# Nanobody variants against Arabidopsis MIRO3

The target is mitochondrial Rho GTPase 3 (MIRO3) from Arabidopsis thaliana.

Target sequence: RKVVQCFVFGPKNAGKSALLNQFIGRSYDDDSNNNNGSTDEHYAVNMVKEPGVISDTDKTLVLKEVRIKDDGFMLSKEALAACDVAIFIYDSSDEYSWNRAVDMLAEVATIAKDSGYVFPCLMVAAKTDLDPFPVAIQESTRVTQDIGIDAPIPISSKLGDVSNLFRKILTAAEN

Starting nanobody, numbered sequentially along the chain: QLQLVESGGGLVQAGGSLRLSCTASGRTYAMGWFRQGPGKEREFVARISFWGGSTYYADSVKGRFTISRDNAKNTLYLQMNSLKSEDTAVYYCAASQSLYYSQPSDYDSWGKGTRVTVSS

Here is the predicted structure of the unmutated complex.
Amino acid sequence: RKVVQCFVFGPKNAGKSALLNQFIGRSYDDDSNNNNGSTDEHYAVNMVKEPGVISDTDKTLVLKEVRIKDDGFMLSKEALAACDVAIFIYDSSDEYSWNRAVDMLAEVATIAKDSGYVFPCLMVAAKTDLDPFPVAIQESTRVTQDIGIDAPIPISSKLGDVSNLFRKILTAAEN
Amino acid sequence: QLQLVESGGGLVQAGGSLRLSCTASGRTYAMGWFRQGPGKEREFVARISFWGGSTYYADSVKGRFTISRDNAKNTLYLQMNSLKSEDTAVYYCAASQSLYYSQPSDYDSWGKGTRVTVSS
């Protein structure tokens, strides 16, 4: 019945492609190359079981990777009309990655509001299997509280079970 | 309480340039410039994201004005080139602590303004 469109933002090398591959069951290493059209949209589709619900109501989740260009995203403003949830992935070991992701979040959310589109925005802290810099954790907590969004959701692209993230995406889309 | 102080306004001939500055008393996130001309409502001029990765301009100033920021100095700038008489206004600096930063209601801190007069 319901297809949830989740747009995946974040700076280069933050783990966007790895997340999509984990969603469809591919190995992280398969995604490390430039495997097809660098100009094409990259997406992954799978069924996600809702907690406590028997299977007939499983939802289809689409993760659409938004690619970065020199002067912005490879995504038109009109394409945001299809977005049900936006996530913003950053490398938790890299302060620059965090700075870029926050700017992307504020930009996308503002454009969406001005265009009349309403969807939740979630921060995702990737590569938590690496040592994050301590100020980054405190900084991300302060900024997300100040601007009124949830604290970043941690994942590991190499080690982690990311199914909790996918369930959180579906929960955000229902509200 | 966050305080924003604008400077750099003045009288300038059409075709000329002026640079406005706005110094904040503390940490800011998104910031913007607004202006109010004689007998007009306050209007958006330009805005800039937390780290400067995104900038937006009103159509009337695109290509002529450049917004920038220096977070180490808590300072916002507006470089105004090719000024026209229509640019005559009081220019206000604004800062947002919220996620959104396009409309005046998204900004929770405002400066007192600096006057720019463009003569022909």

All structures here are predicted, and every binding outcome is computed from their interfaces rather than measured.

## 1. Y29->H and Y100->F

Binder Y29, which lies against target V143 and D146 and hydrogen-bonds to D146, becomes histidine. Binder Y100, resting on target A109 and K113, becomes phenylalanine. Predicted affinity falls sharply, and the starting design remains the baseline. The variant has no reliable pose, so the loss cannot be traced to either the shorter ring or the missing Y100 hydroxyl.

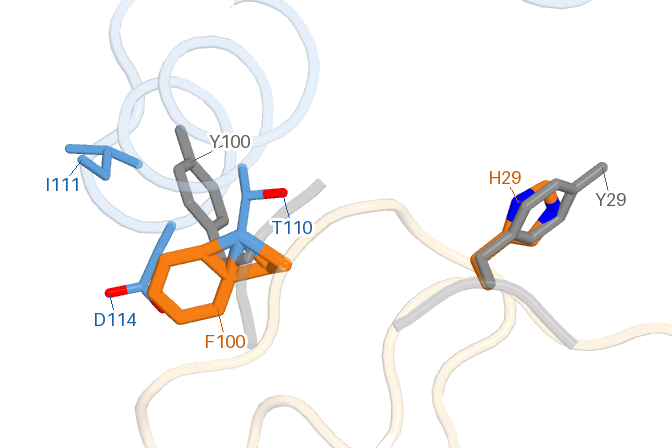
Y29->H and Y100->F near target T110, I111 and D114, with the old binder overlaid on the new pose (old side chains gray, new orange, target blue). Only one of the repeated predictions is pictured each time, with dashes for its possible hydrogen bonds; the text counts only contacts that most of the models share.

## 2. S49->K

Lysine replaces binder S49, which hydrogen-bonds to target D103. The variant scores far below the baseline and is dropped. Its placement is uncertain, but the long side chain probably crowds a site suited to serine, despite having a charge complementary to D103.

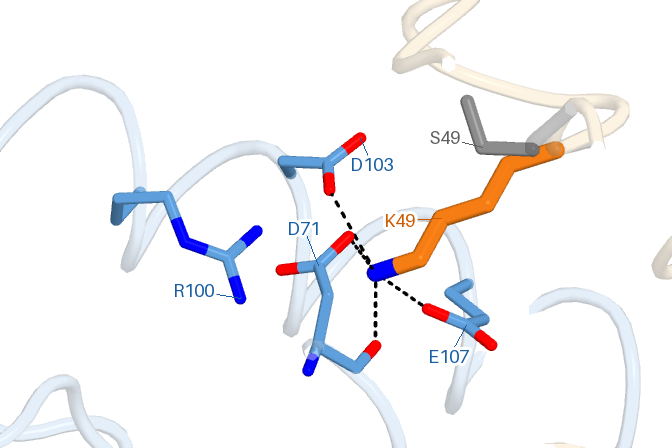
S49->K near target R100, D103 and E107, with the old binder overlaid on the new pose.

## 3. W51->Y and L99->F

Binder W51 touches target N99 and D103, while binder L99 sits on target L105, A106 and A109. With both edits, the nanobody is predicted to bind better and becomes the baseline.

Y51 keeps the earlier contacts, reaches target V102 and hydrogen-bonds to W98 and E139. F99 trades target A109 for I147, and binder F50 loses its hydrophobic packing. A smaller, more polar ring may suit position 51, though neither edit is tested alone.

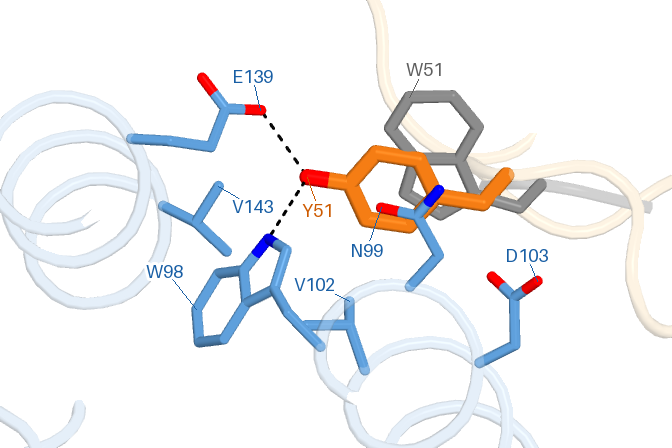
W51->Y among target W98, N99, V102, D103 and E139.

## 4. Y56->H and F99->N

In the baseline, binder Y56 hydrogen-bonds to target E107, and binder F99 covers target L105, A106 and I147. Together the edits are predicted to be very harmful, and neither is kept. No dependable pose emerges. Polar asparagine plausibly suits the hydrophobic patch poorly, but the change at 56 may also contribute.

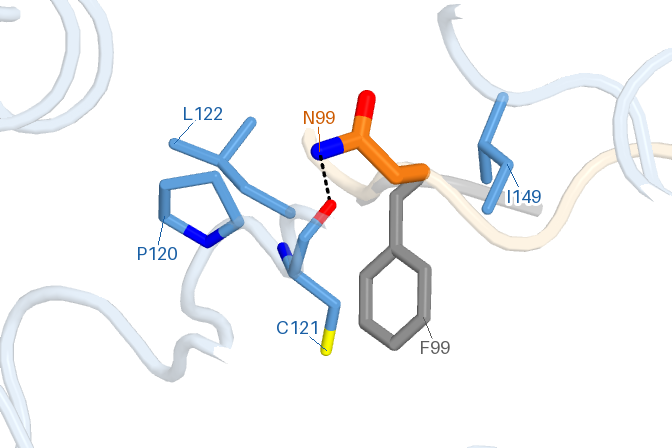
F99->N near target P120, L122 and I149, with the old binder overlaid on the new pose.

## 5. G26->E and F99->L

Binder G26, which has no lasting target contact, becomes glutamate, and binder F99, on target L105, A106 and I147, reverts to leucine. Predicted affinity rises, and both edits enter the baseline.

L99 recovers target A109 in place of I147, and binder F50 gains packing against target V102, A106 and V143. E26 finds no stable partner. Leucine may leave F50 more room than phenylalanine does, although an indirect effect of E26 cannot be excluded.

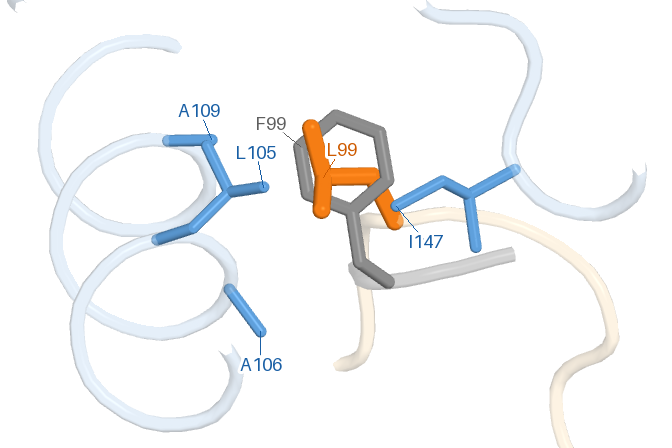
F99->L beside target L105, A106, A109 and I147.

## 6. Y51->H

Histidine replaces binder Y51, whose side chain hydrogen-bonds to target W98 and E139. The edit is predicted to be harmless but brings no gain, so Y51 stays.

H51 instead hydrogen-bonds to target N99 and preserves the backbone bond to D103, while binder S54 and Y101 gain packing against target E107. The tyrosine's particular hydrogen bonds therefore seem replaceable.

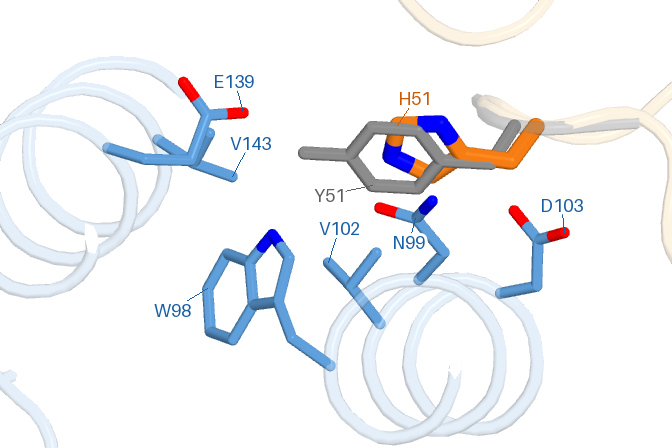
Y51->H among target W98, N99, D103 and E139.

## 7. S98->F

Binder S98, which only grazes target I147, becomes phenylalanine. The variant is predicted to bind much worse and is discarded. It cannot be placed on the target with confidence. Although a hydrophobic neighbor is close, the ring may not fit, or may distort the loop carrying binder L99.

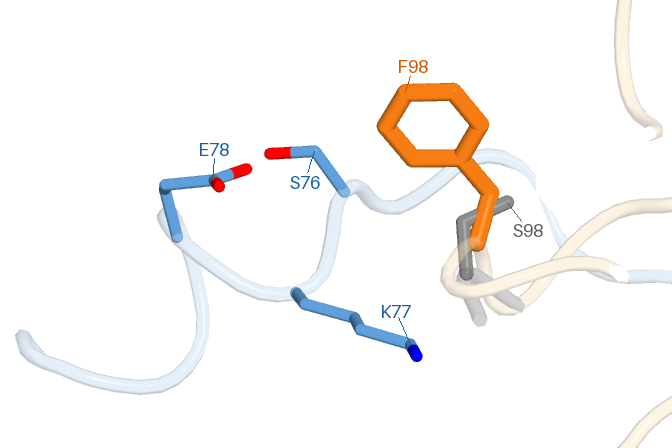
S98->F near target S76, K77 and E78, with the old binder overlaid on the new pose.

## 8. A95->R and S96->G

Neither A95 nor S96 of the binder consistently touches the target. This variant scores below the baseline, which is retained.

The new residues also lack steady contacts. Elsewhere, binder F50 leaves target A106 and binder Y101 loses its backbone hydrogen bond to target T110, while binder S54 and S98 gain contacts. Glycine may loosen the base of the binding loop, but this pair alone cannot show that.

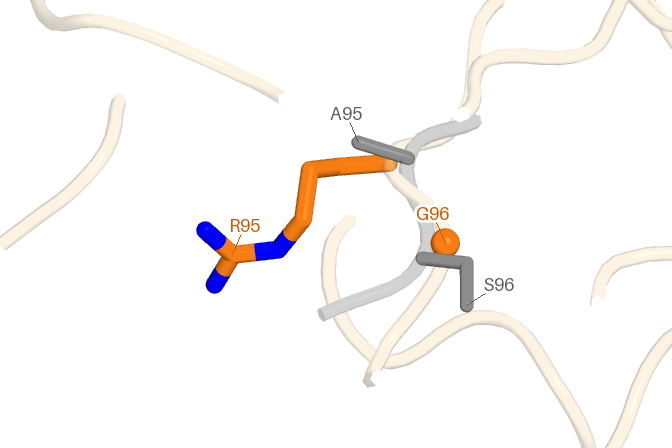
A95->R and S96->G, with no target residue near enough to draw.

## 9. A95->R

Binder A95, outside the contact surface, now changes alone. Predicted affinity is essentially unchanged, and the edit is not adopted. Binder Y29 gains target I147, and the Y101 backbone bond disappears again, so losing that bond is unlikely to explain variant 8. The comparison implicates S96->G, at least alongside R95.

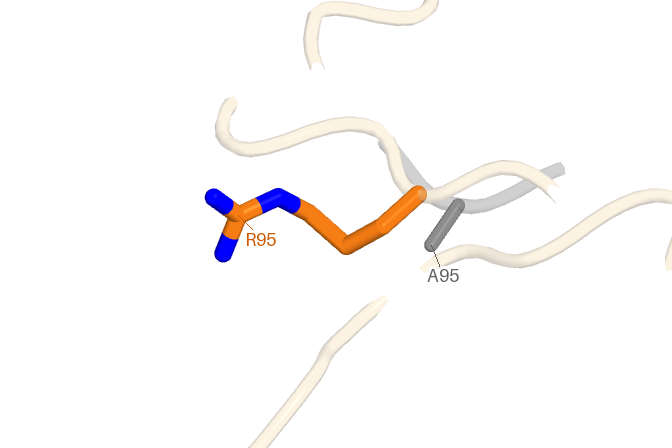
A95->R, with no target residue near enough to draw.

## 10. A30->M

Methionine replaces binder A30, which has no persistent target partner. The edit is predicted to be slightly helpful and joins the baseline.

M30 reaches target A106, while binder F50 gives up target A106, V143 and I147. Binder Y29, S54 and L99 add packing against target I147, E107 and I149, respectively. This exchange of contacts may explain why the benefit is small.

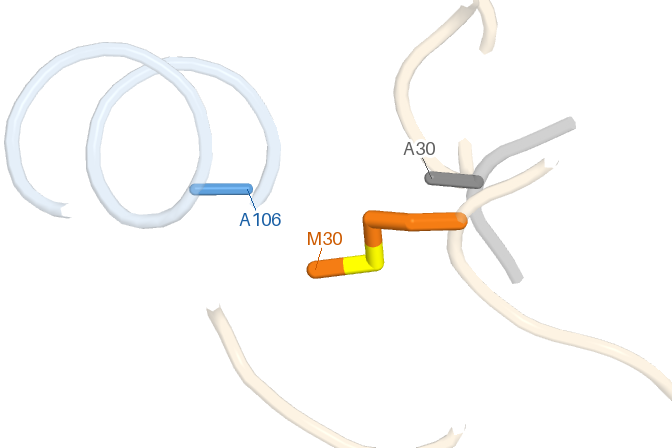
A30->M beside target A106.

## 11. Y29->L

Binder Y29 spans target V143, D146 and I147 and hydrogen-bonds to D146. With leucine there, predicted affinity falls slightly, so tyrosine stays.

L29 touches only D146, without the hydrogen bond. Tyrosine probably serves this mixed surface better by offering both a ring and a hydroxyl. A new salt bridge from binder R27 to target D146 may soften the loss.

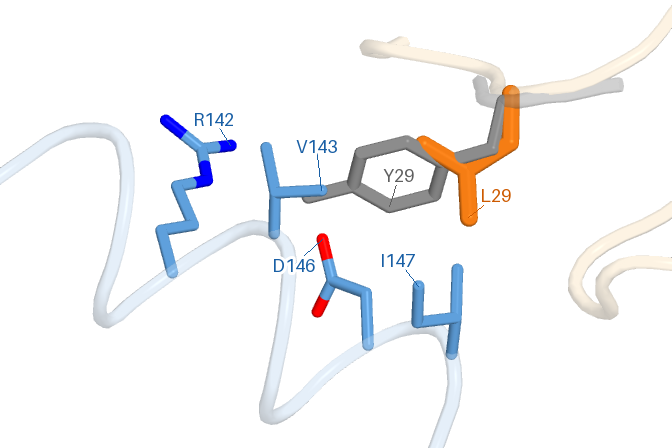
Y29->L beside target R142, V143, D146 and I147.

## 12. M30->A, S54->T and A95->R

Binder M30 rests on target A106, binder S54 packs against and hydrogen-bonds to target E107, and binder A95 has no regular partner. The variant scores about level with the baseline and is not carried forward.

T54 preserves the hydrogen bond, and binder F50 returns to target A106, V143 and I147, perhaps compensating for the missing methionine.

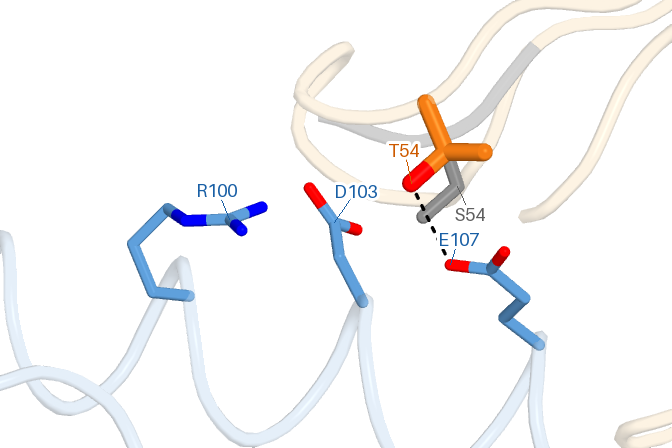
S54->T near target R100, D103 and E107.

## 13. M30->A, A95->R and Y101->W

The same edits at 30 and 95 accompany tryptophan in place of binder Y101, which lies on target A106 and T110 and forms a backbone hydrogen bond to T110. This combination is predicted to bind slightly worse, leaving the baseline in place.

W101 hydrogen-bonds to target T110 and the A106 backbone but no longer packs against A106. Comparison with variant 12 suggests that the larger ring fits less well, although position 54 also differs.

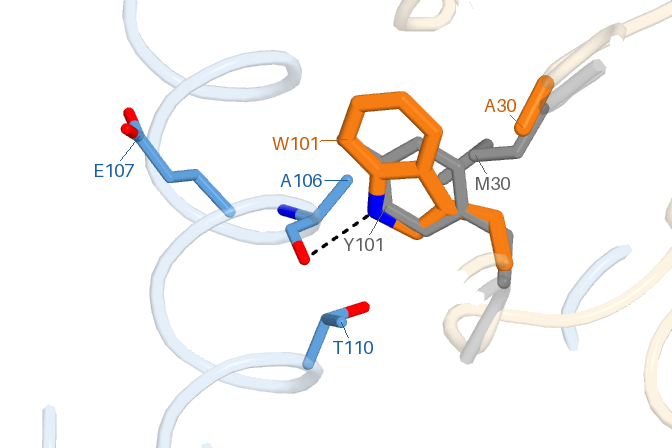
Y101->W and M30->A near target A106, E107 and T110.

## 14. M30->A, A95->R and S105->E

Of these binder residues, only M30 steadily contacts the target, at A106. Predicted affinity barely moves, and the baseline stands. None of the new residues engages the target, while binder F50 again recovers its packing. This result makes W101 the likelier cause of the dip in variant 13.

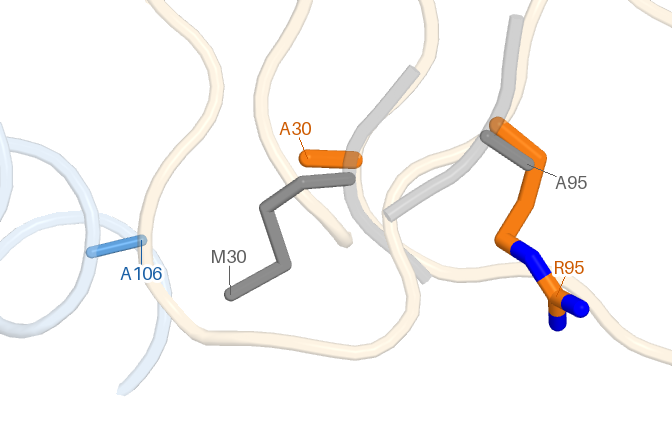
M30->A and A95->R, shown with target A106.

## Final design and target preferences

The best design is variant 10, which carries G26->E, A30->M and W51->Y. It is predicted to bind far better than the starting nanobody, with a confidently modelled interface.

Final sequence: QLQLVESGGGLVQAGGSLRLSCTASERTYMMGWFRQGPGKEREFVARISFYGGSTYYADSVKGRFTISRDNAKNTLYLQMNSLKSEDTAVYYCAASQSLYYSQPSDYDSWGKGTRVTVSS

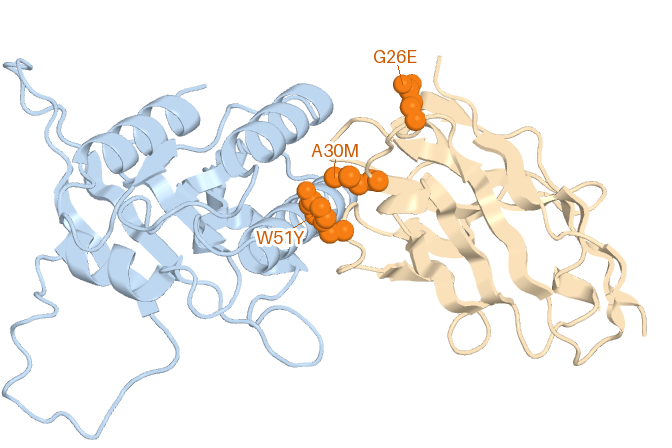
The final complex, with the target pale blue, the binder pale orange and side chains that differ from the start as orange spheres.

The predictions favor a binder that covers the hydrophobic face of the target's helices and pairs with the charged residues around it. Binder L99 sits on target L105, A109, I147 and I149, flanked by binder Y100 and Y101. Tyrosine at 29 suits target V143, D146 and I147, and methionine at 30 adds a small predicted benefit.

Target D103 is held by binder S49 and backbone hydrogen bonds from positions 50 to 53. This loop favors a polar ring, tyrosine or histidine, at 51 and appears to accept serine or threonine at 54, facing target E107. Salt bridges from binder R27 and D106 to target E139 and K113, respectively, are present but untested.

The predictions disfavor lysine at binder position 49, phenylalanine at 98 and, mildly, leucine at 29. Combined edits also cast doubt on glycine at 96, asparagine at 99 and tryptophan at 101.